Mutating a Minibinder Against a GIY-YIG Nuclease Family Protein

The target was a GIY-YIG nuclease family protein from Eisenbacteria bacterium: MSNIDRKARIREYKETPRPAGVYRVRNSMRGKSLIGSTIDIPSMLNRHRFQLENGLHPDKELLGDWNEIGADAFEFETLDQLEPSDKPAYDPTEDLAVLKSMWIEKLTASGETLYQQSKRYT

The starting design was a 72-residue minibinder: QEEEEEEEEKLEEVRKIMRRWLKMLLRFLEEDGEEEEEAGAAGAAASAAAASIAFAIFYRYMIRYFRRIIRQ

Predicted complex (target, then binder):
Amino acid sequence: MSNIDRKARIREYKETPRPAGVYRVRNSMRGKSLIGSTIDIPSMLNRHRFQLENGLHPDKELLGDWNEIGADAFEFETLDQLEPSDKPAYDPTEDLAVLKSMWIEKLTASGETLYQQSKRYT
Amino acid sequence: QEEEEEEEEKLEEVRKIMRRWLKMLLRFLEEDGEEEEEAGAAGAAASAAAASIAFAIFYRYMIRYFRRIIRQ
Repeated sequence: MSNIDRKARIREYKETPRPAGVYRVRNSMRGKSLIGSTIDIPSMLNRHRFQLENGLHPDKELLGDWNEIGADAFEFETLDQLEPSDKPAYDPTEDLAVLKSMWIEKLTASGETLYQQSKRYT
Repeated sequence: QEEEEEEEEKLEEVRKIMRRWLKMLLRFLEEDGEEEEEAGAAGAAASAAAASIAFAIFYRYMIRYFRRIIRQ
């Protein structure tokens, strides 16, 4: 096995797509959601859960609702995933912003309300 | 010569981005169209509104992206 073949397999493994896309942290009691986009949905959802559990979440209204209502009313879910790119220098920032905007418009048109952090670009 | 290769790479990048965004839009429109047949007149009005919103978002982001690329 040549060093070139081994390097190509390592490169392909390191560039394996992660589940980038649009996620929702939904308060099912009040029908209010934080919607965001990320290059790594599982990591972002874990970060939101950690921040809420430890009183460190930057969205004060969401944190207040979490503390008042309790964790069981909240759903952490993936709304959509971005298609993987085979280009090594691919920057998904604009694609994620477009996808997030489509989901926000779709959900708010159906009656969903949003926490303030949903308005942030990242 | 090197400059021309960079211009061609930028154009190809733009084409790839346009395809991805168009694919996202078409997926949203196809899903709404299928539901429209089952929902009747009220569903048809809601689907048309959703399609208009999706189209406006697509147009706005395409314009913004083209302005950034062309400024080079």

The target site lay mainly along a helical stretch from E94 to A109, where nonpolar V98, L99, M102 and W103 sat between acidic E94 and D95 at one end and E105 and K106 at the other. Strand residue D80 and loop residues including E83, K87 and Y90 bordered it. All structures and binding outcomes here were computed, and none was measured in an assay. The starting design, which had no reliable placement on the target, served as the first running best.

1. F28M replaced an aromatic ring in binder helix 1 with a flexible thioether chain, at a position with no established contacts. Put simply, the mutant was predicted to stick about as well as before, and it was not kept. M28 lay against target M102, W103 and K106, but these contacts brought no clear gain.

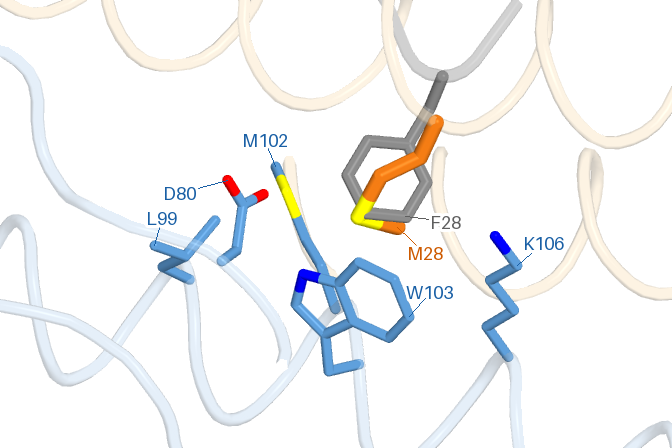
F28M is shown with the old side chain in gray, the new one in orange, and target D80, L99, M102, W103 and K106 in blue. Throughout, dashed lines are the polar contacts of just the one model drawn; the text counts only contacts that most of the models share.

2. W21R put a positive charge in helix 1, and A50I enlarged a side chain in helix 2; neither old residue had established contacts. Owing to the pair, the modelled complex strengthened, and this mutant became the running best. R21 formed salt bridges with target E94 and D95, while I50 rested against target K106. Charge pairing, added packing or both may have helped.

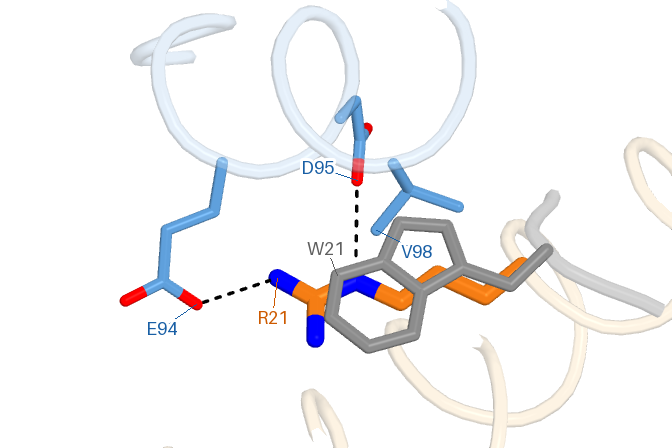
W21R is shown with target E94, D95 and V98.

3. F28M was made in the new running best, where F28 touched target M102, W103 and K106. According to the structural model, it greatly decreased binding. The binder could no longer be placed reliably, suggesting that this interface depended on the broad, rigid ring in a way the poorly placed starting design had not.

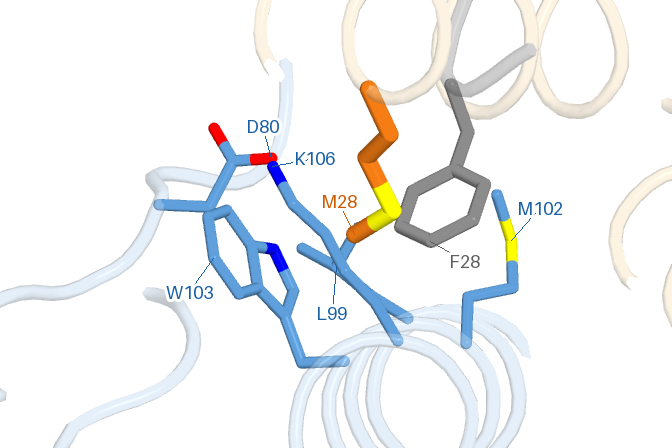
F28M is shown with target L99, M102, W103 and K106.

4. E35I replaced a helix 1 glutamate paired with target K106, and Y61D replaced a helix 2 tyrosine lying on target A97 and V98. Put simply, the mutant was predicted to stick far less tightly. No dependable binding arrangement remained. Either losing the salt bridge or putting a carboxylate against nonpolar side chains could have been responsible.

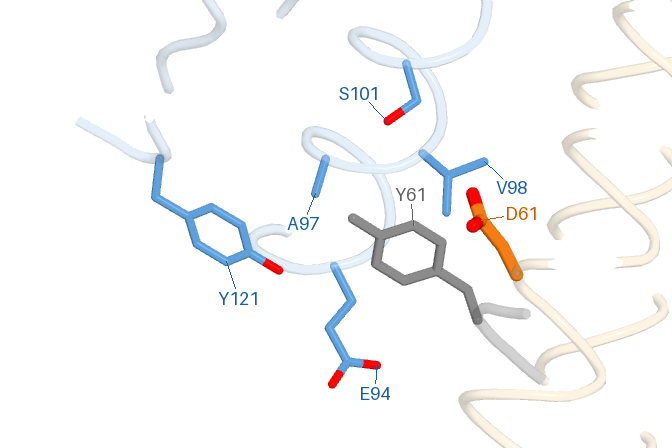
Y61D is shown with target E94, A97, V98 and S101.

5. A46L enlarged a helix 2 alanine that had no consistent contact with the target. Owing to this mutation, the computed complex strengthened, and L46 joined the running best. The leucine reached target A109 and S110, probably extending the packing across a gap that a methyl group could not span.

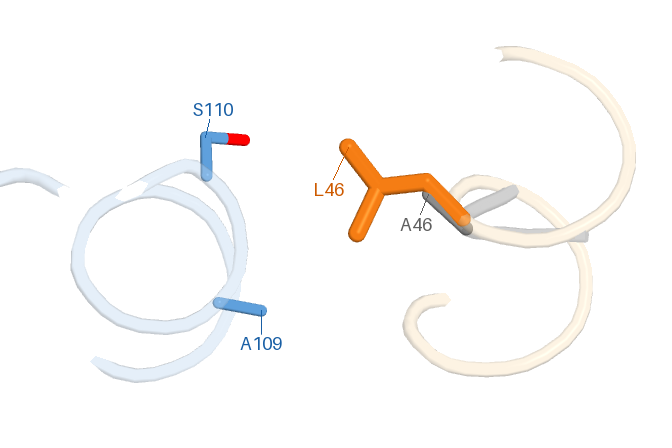
A46L is shown in superposition, with target A109 and S110.

6. K16Q and L25Y both altered helix 1, where K16 had no regular partner and L25 touched target M102. According to the structural model, the pair decreased binding and was dropped. Q16 only grazed target K87, and Y25 still met M102. The larger, more polar tyrosine may have fitted less well, but its effect could not be separated from that of K16Q.

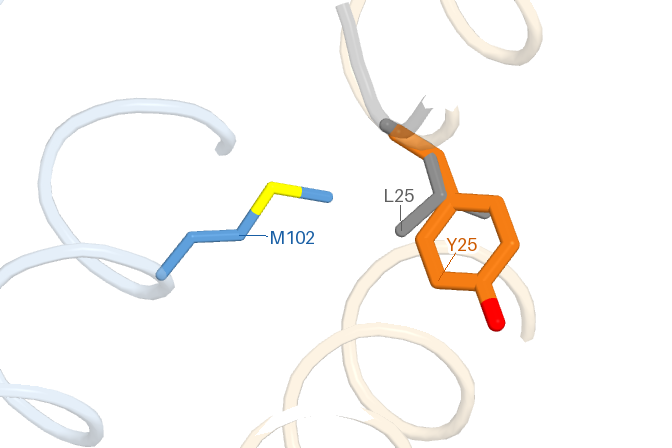
L25Y is shown with target M102.

7. I57F changed a helix 2 isoleucine nestled among target V98, S101 and M102. Put simply, the mutation was expected to make the binder stick much less tightly. Its position on the target became uncertain, plausibly because the ring was too bulky for a space that isoleucine already filled.

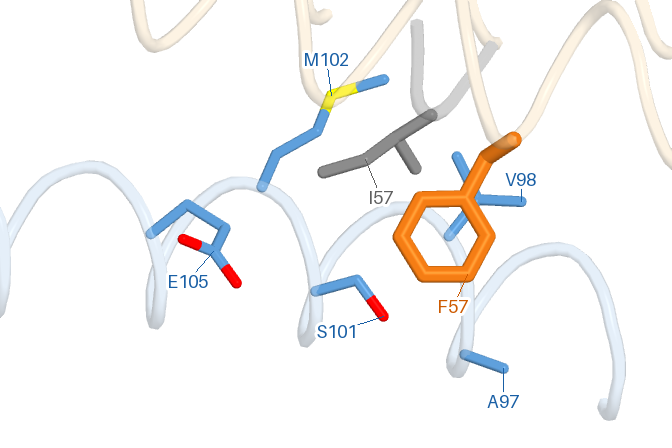
I57F is shown in superposition, with target V98, S101 and M102.

8. E30D shortened a helix 1 glutamate that made no lasting target contact. Owing to this mutation, the predicted complex weakened sharply and lost its defined arrangement. The contacts did not explain this, although aspartate generally supports a helix less well than glutamate.

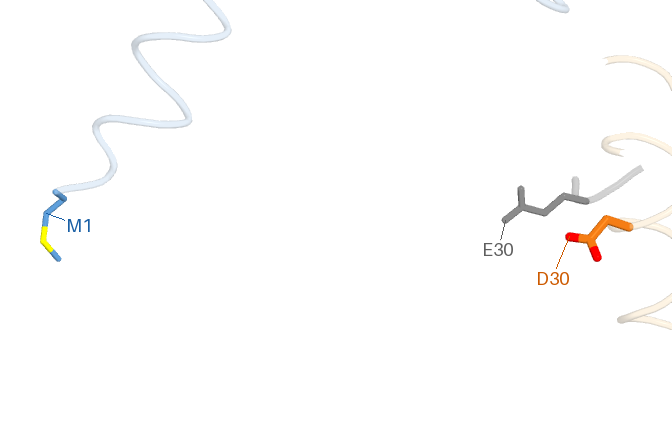
E30D is shown with target M1.

9. F28Y added a hydroxyl to the helix 1 ring touching target M102, W103 and K106, while I53E replaced a helix 2 isoleucine resting on target E105. According to the structural model, the pair greatly decreased binding. No reliable placement emerged. A buried hydroxyl or repulsion between E53 and target E105 could each have contributed.

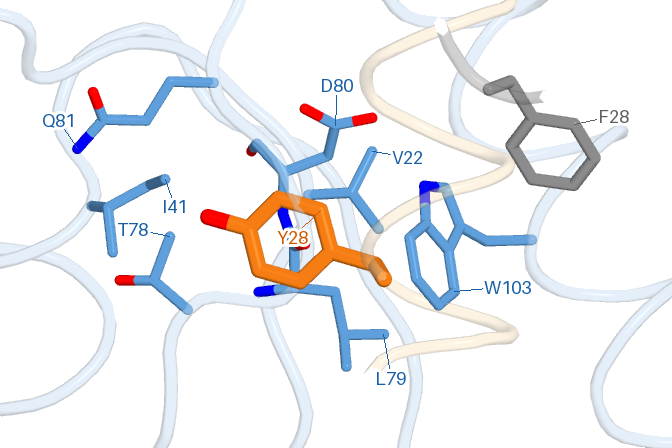
F28Y is shown in superposition, with target residues including L79, D80, Q81 and W103.

10. E34Y replaced a helix 1 glutamate with no persistent partner, and R68K replaced a helix 2 arginine salt-bridged to target E94. Put simply, the mutant was predicted to hold on far less tightly. Its docking was unresolved. Lysine kept the charge but may have lacked the reach and hydrogen-bonding geometry of arginine; an effect of E34Y was also possible.

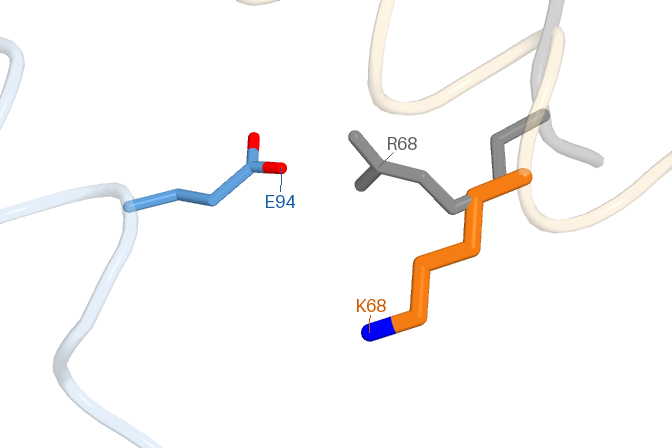
R68K is shown with target E94.

11. K16P put proline at a helix 1 position that did not steadily touch the target. Owing to this mutation, the modelled complex weakened greatly, leaving the binder without a clear position. Proline lacks the backbone amide hydrogen used in helical bonding, so it probably distorted the helix that carried R21 and F28.

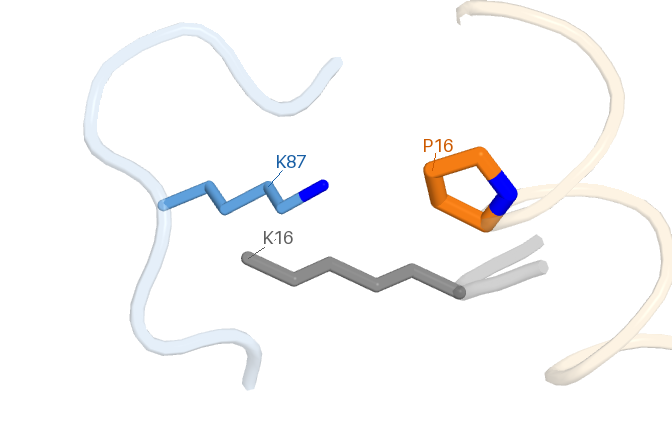
K16P is shown with target K87.

12. F28M was repeated with L46 now present and F28 still against target M102, W103 and K106. According to the structural model, it again decreased binding greatly. The placement became unreliable, so the added packing from L46 apparently could not make up for the missing ring.

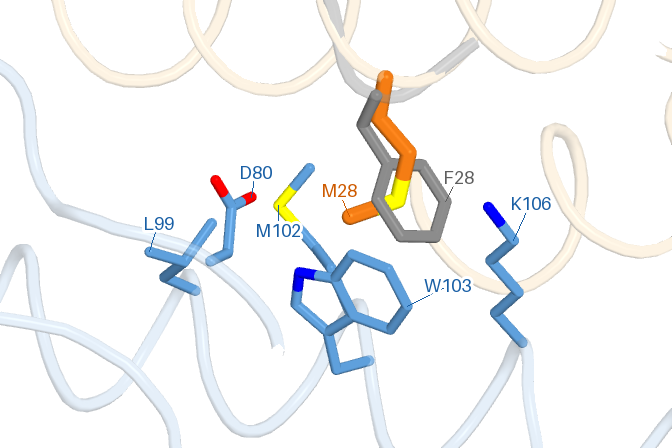
F28M is shown with target L99, M102, W103 and K106.

13. R27Y replaced a helix 1 arginine that only brushed target D80 and E83. Put simply, the mutant was predicted to stick much less tightly. It had no well-defined binding geometry. Such light contacts hardly explained the loss, though attraction between arginine and these acidic residues could have acted without close packing.

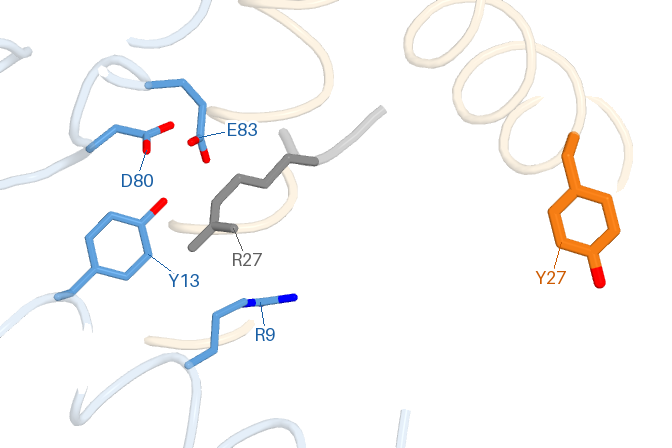
R27Y is shown in superposition, with target R9, Y13, D80 and E83.

14. F28Y was made alone, on the ring that met target M102, W103 and K106. Owing to the added hydroxyl, the computed complex weakened greatly, and no trustworthy arrangement remained. The largely nonpolar patch probably lacked room or a hydrogen-bond partner for it. F28Y could therefore have accounted for mutant 9, leaving the effect of I53E unknown.

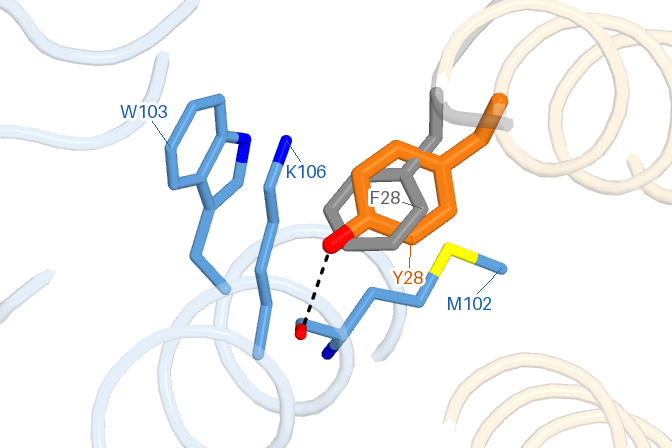
F28Y is shown with target M102, W103 and K106.

15. F28V exchanged the same ring, with the same partners, for a small branched side chain. According to the structural model, binding decreased greatly. V28 still touched target M102, W103 and K106 and made a backbone hydrogen bond to K106. Elsewhere, however, binder E35 lost its salt bridge to target K106, L46 left target S110, and Y61 left target A97. The binder may have shifted to accommodate the shorter residue.

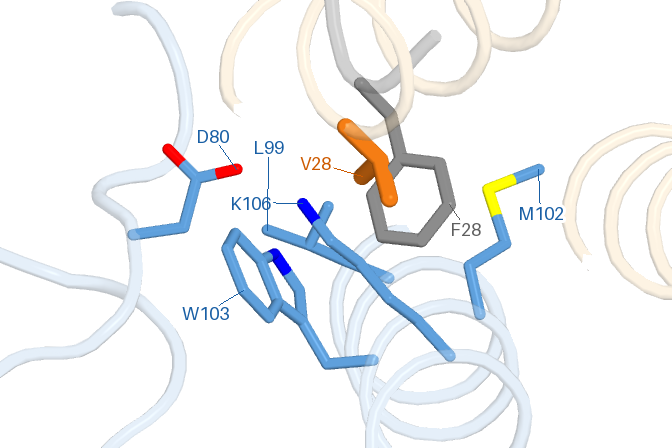
F28V is shown with target L99, M102, W103 and K106.

16. A54F put an aromatic ring in helix 2, where alanine scarcely reached target M102. Put simply, the mutant was predicted to stick far more tightly, and it became the running best. F54 pressed against target M102 and K106, and binder F28 gained contact with target L99. Binder E31 replaced E35 as the salt-bridge partner of K106, while L46 lost target A109 and S110. The ring probably filled an empty space and reseated the binder.

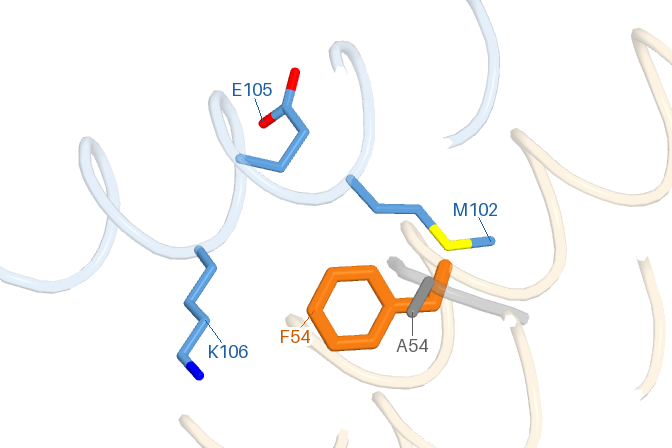
A54F is shown with target M102, E105 and K106.

17. F28M was made alongside F54, with F28 now touching target L99, M102, W103 and K106. Owing to this mutation, the predicted complex weakened greatly. M28 retained only M102 and W103. Binder R20 gained a hydrogen bond to target Y90 and E35 paired again with target K106, but these polar contacts apparently did not offset the lost packing.

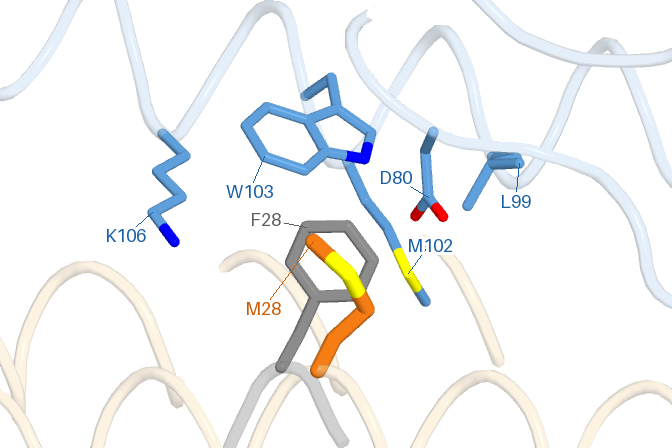
F28M is shown with target L99, M102, W103 and K106.

18. M24I changed a helix 1 methionine lying across target D95, V98 and L99. According to the structural model, binding fell steeply. The binder's location became uncertain. Isoleucine is also hydrophobic, but it is shorter and branches near the backbone, so it probably could not follow the same surface.

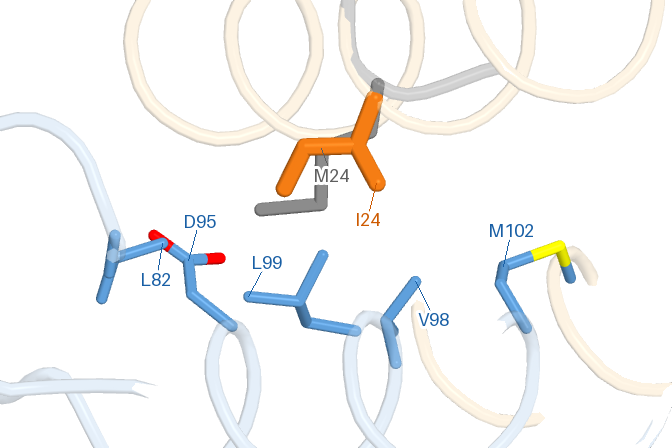
M24I is shown with target L82, D95, V98, L99 and M102.

19. R20P replaced a helix 1 arginine that leaned on target Y90 and formed a salt bridge with target D95. Put simply, the mutant was expected to stick far less tightly. No dependable placement was found, likely because proline both removed those interactions and disturbed the helix.

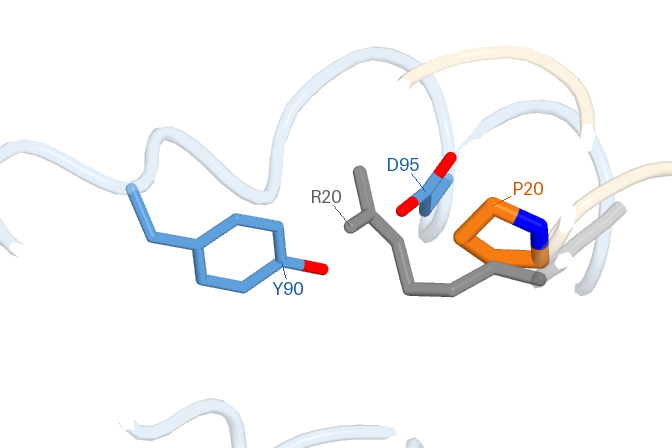
R20P is shown with target Y90 and D95.

The overall best was mutant 16, which carried W21R, A46L, A50I and A54F. Its interface was modelled with confidence, and its predicted binding was far better than that of the starting design.

Its sequence was: QEEEEEEEEKLEEVRKIMRRRLKMLLRFLEEDGEEEEEAGAAGAALSAAIASIFFAIFYRYMIRYFRRIIRQ

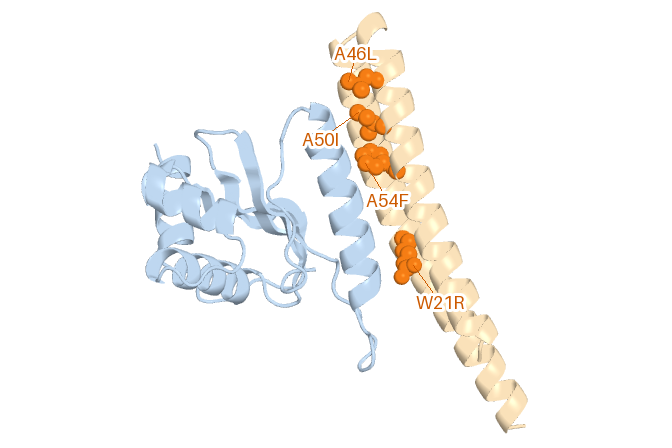
The whole final complex is shown with the target in pale blue, the binder in pale orange, and side chains that differ from the start as orange spheres.

Against this target, the predictions favored a closely fitted hydrophobic core around target V98, L99, M102 and W103. The clearest preferences were for phenylalanine at binder positions 28 and 54, flexible methionine at 24 and compact isoleucine at 57. Binder L25, I50, I53 and Y61 extended the packing, although none was changed alone. L46 helped when introduced but had lost its contacts in the final design.

Around that core, the predictions favored complementary charges. Binder R20, R21 and R68 met the acidic patch of target E94 and D95, while K23 and R27 met target E83 and D80, respectively. Binder E13 paired with target K87, and E31 with target K106. The match was imperfect, since binder K16 lay near the like charge of K87.

The predictions disfavored methionine, tyrosine or valine at position 28 once the interface had formed, and likewise isoleucine at 24, tyrosine at 27, aspartate at 30 and proline within helix 1. They rewarded added bulk where a small residue fell short of the target, as at position 54, and penalized it where the packing was already close, as at position 57.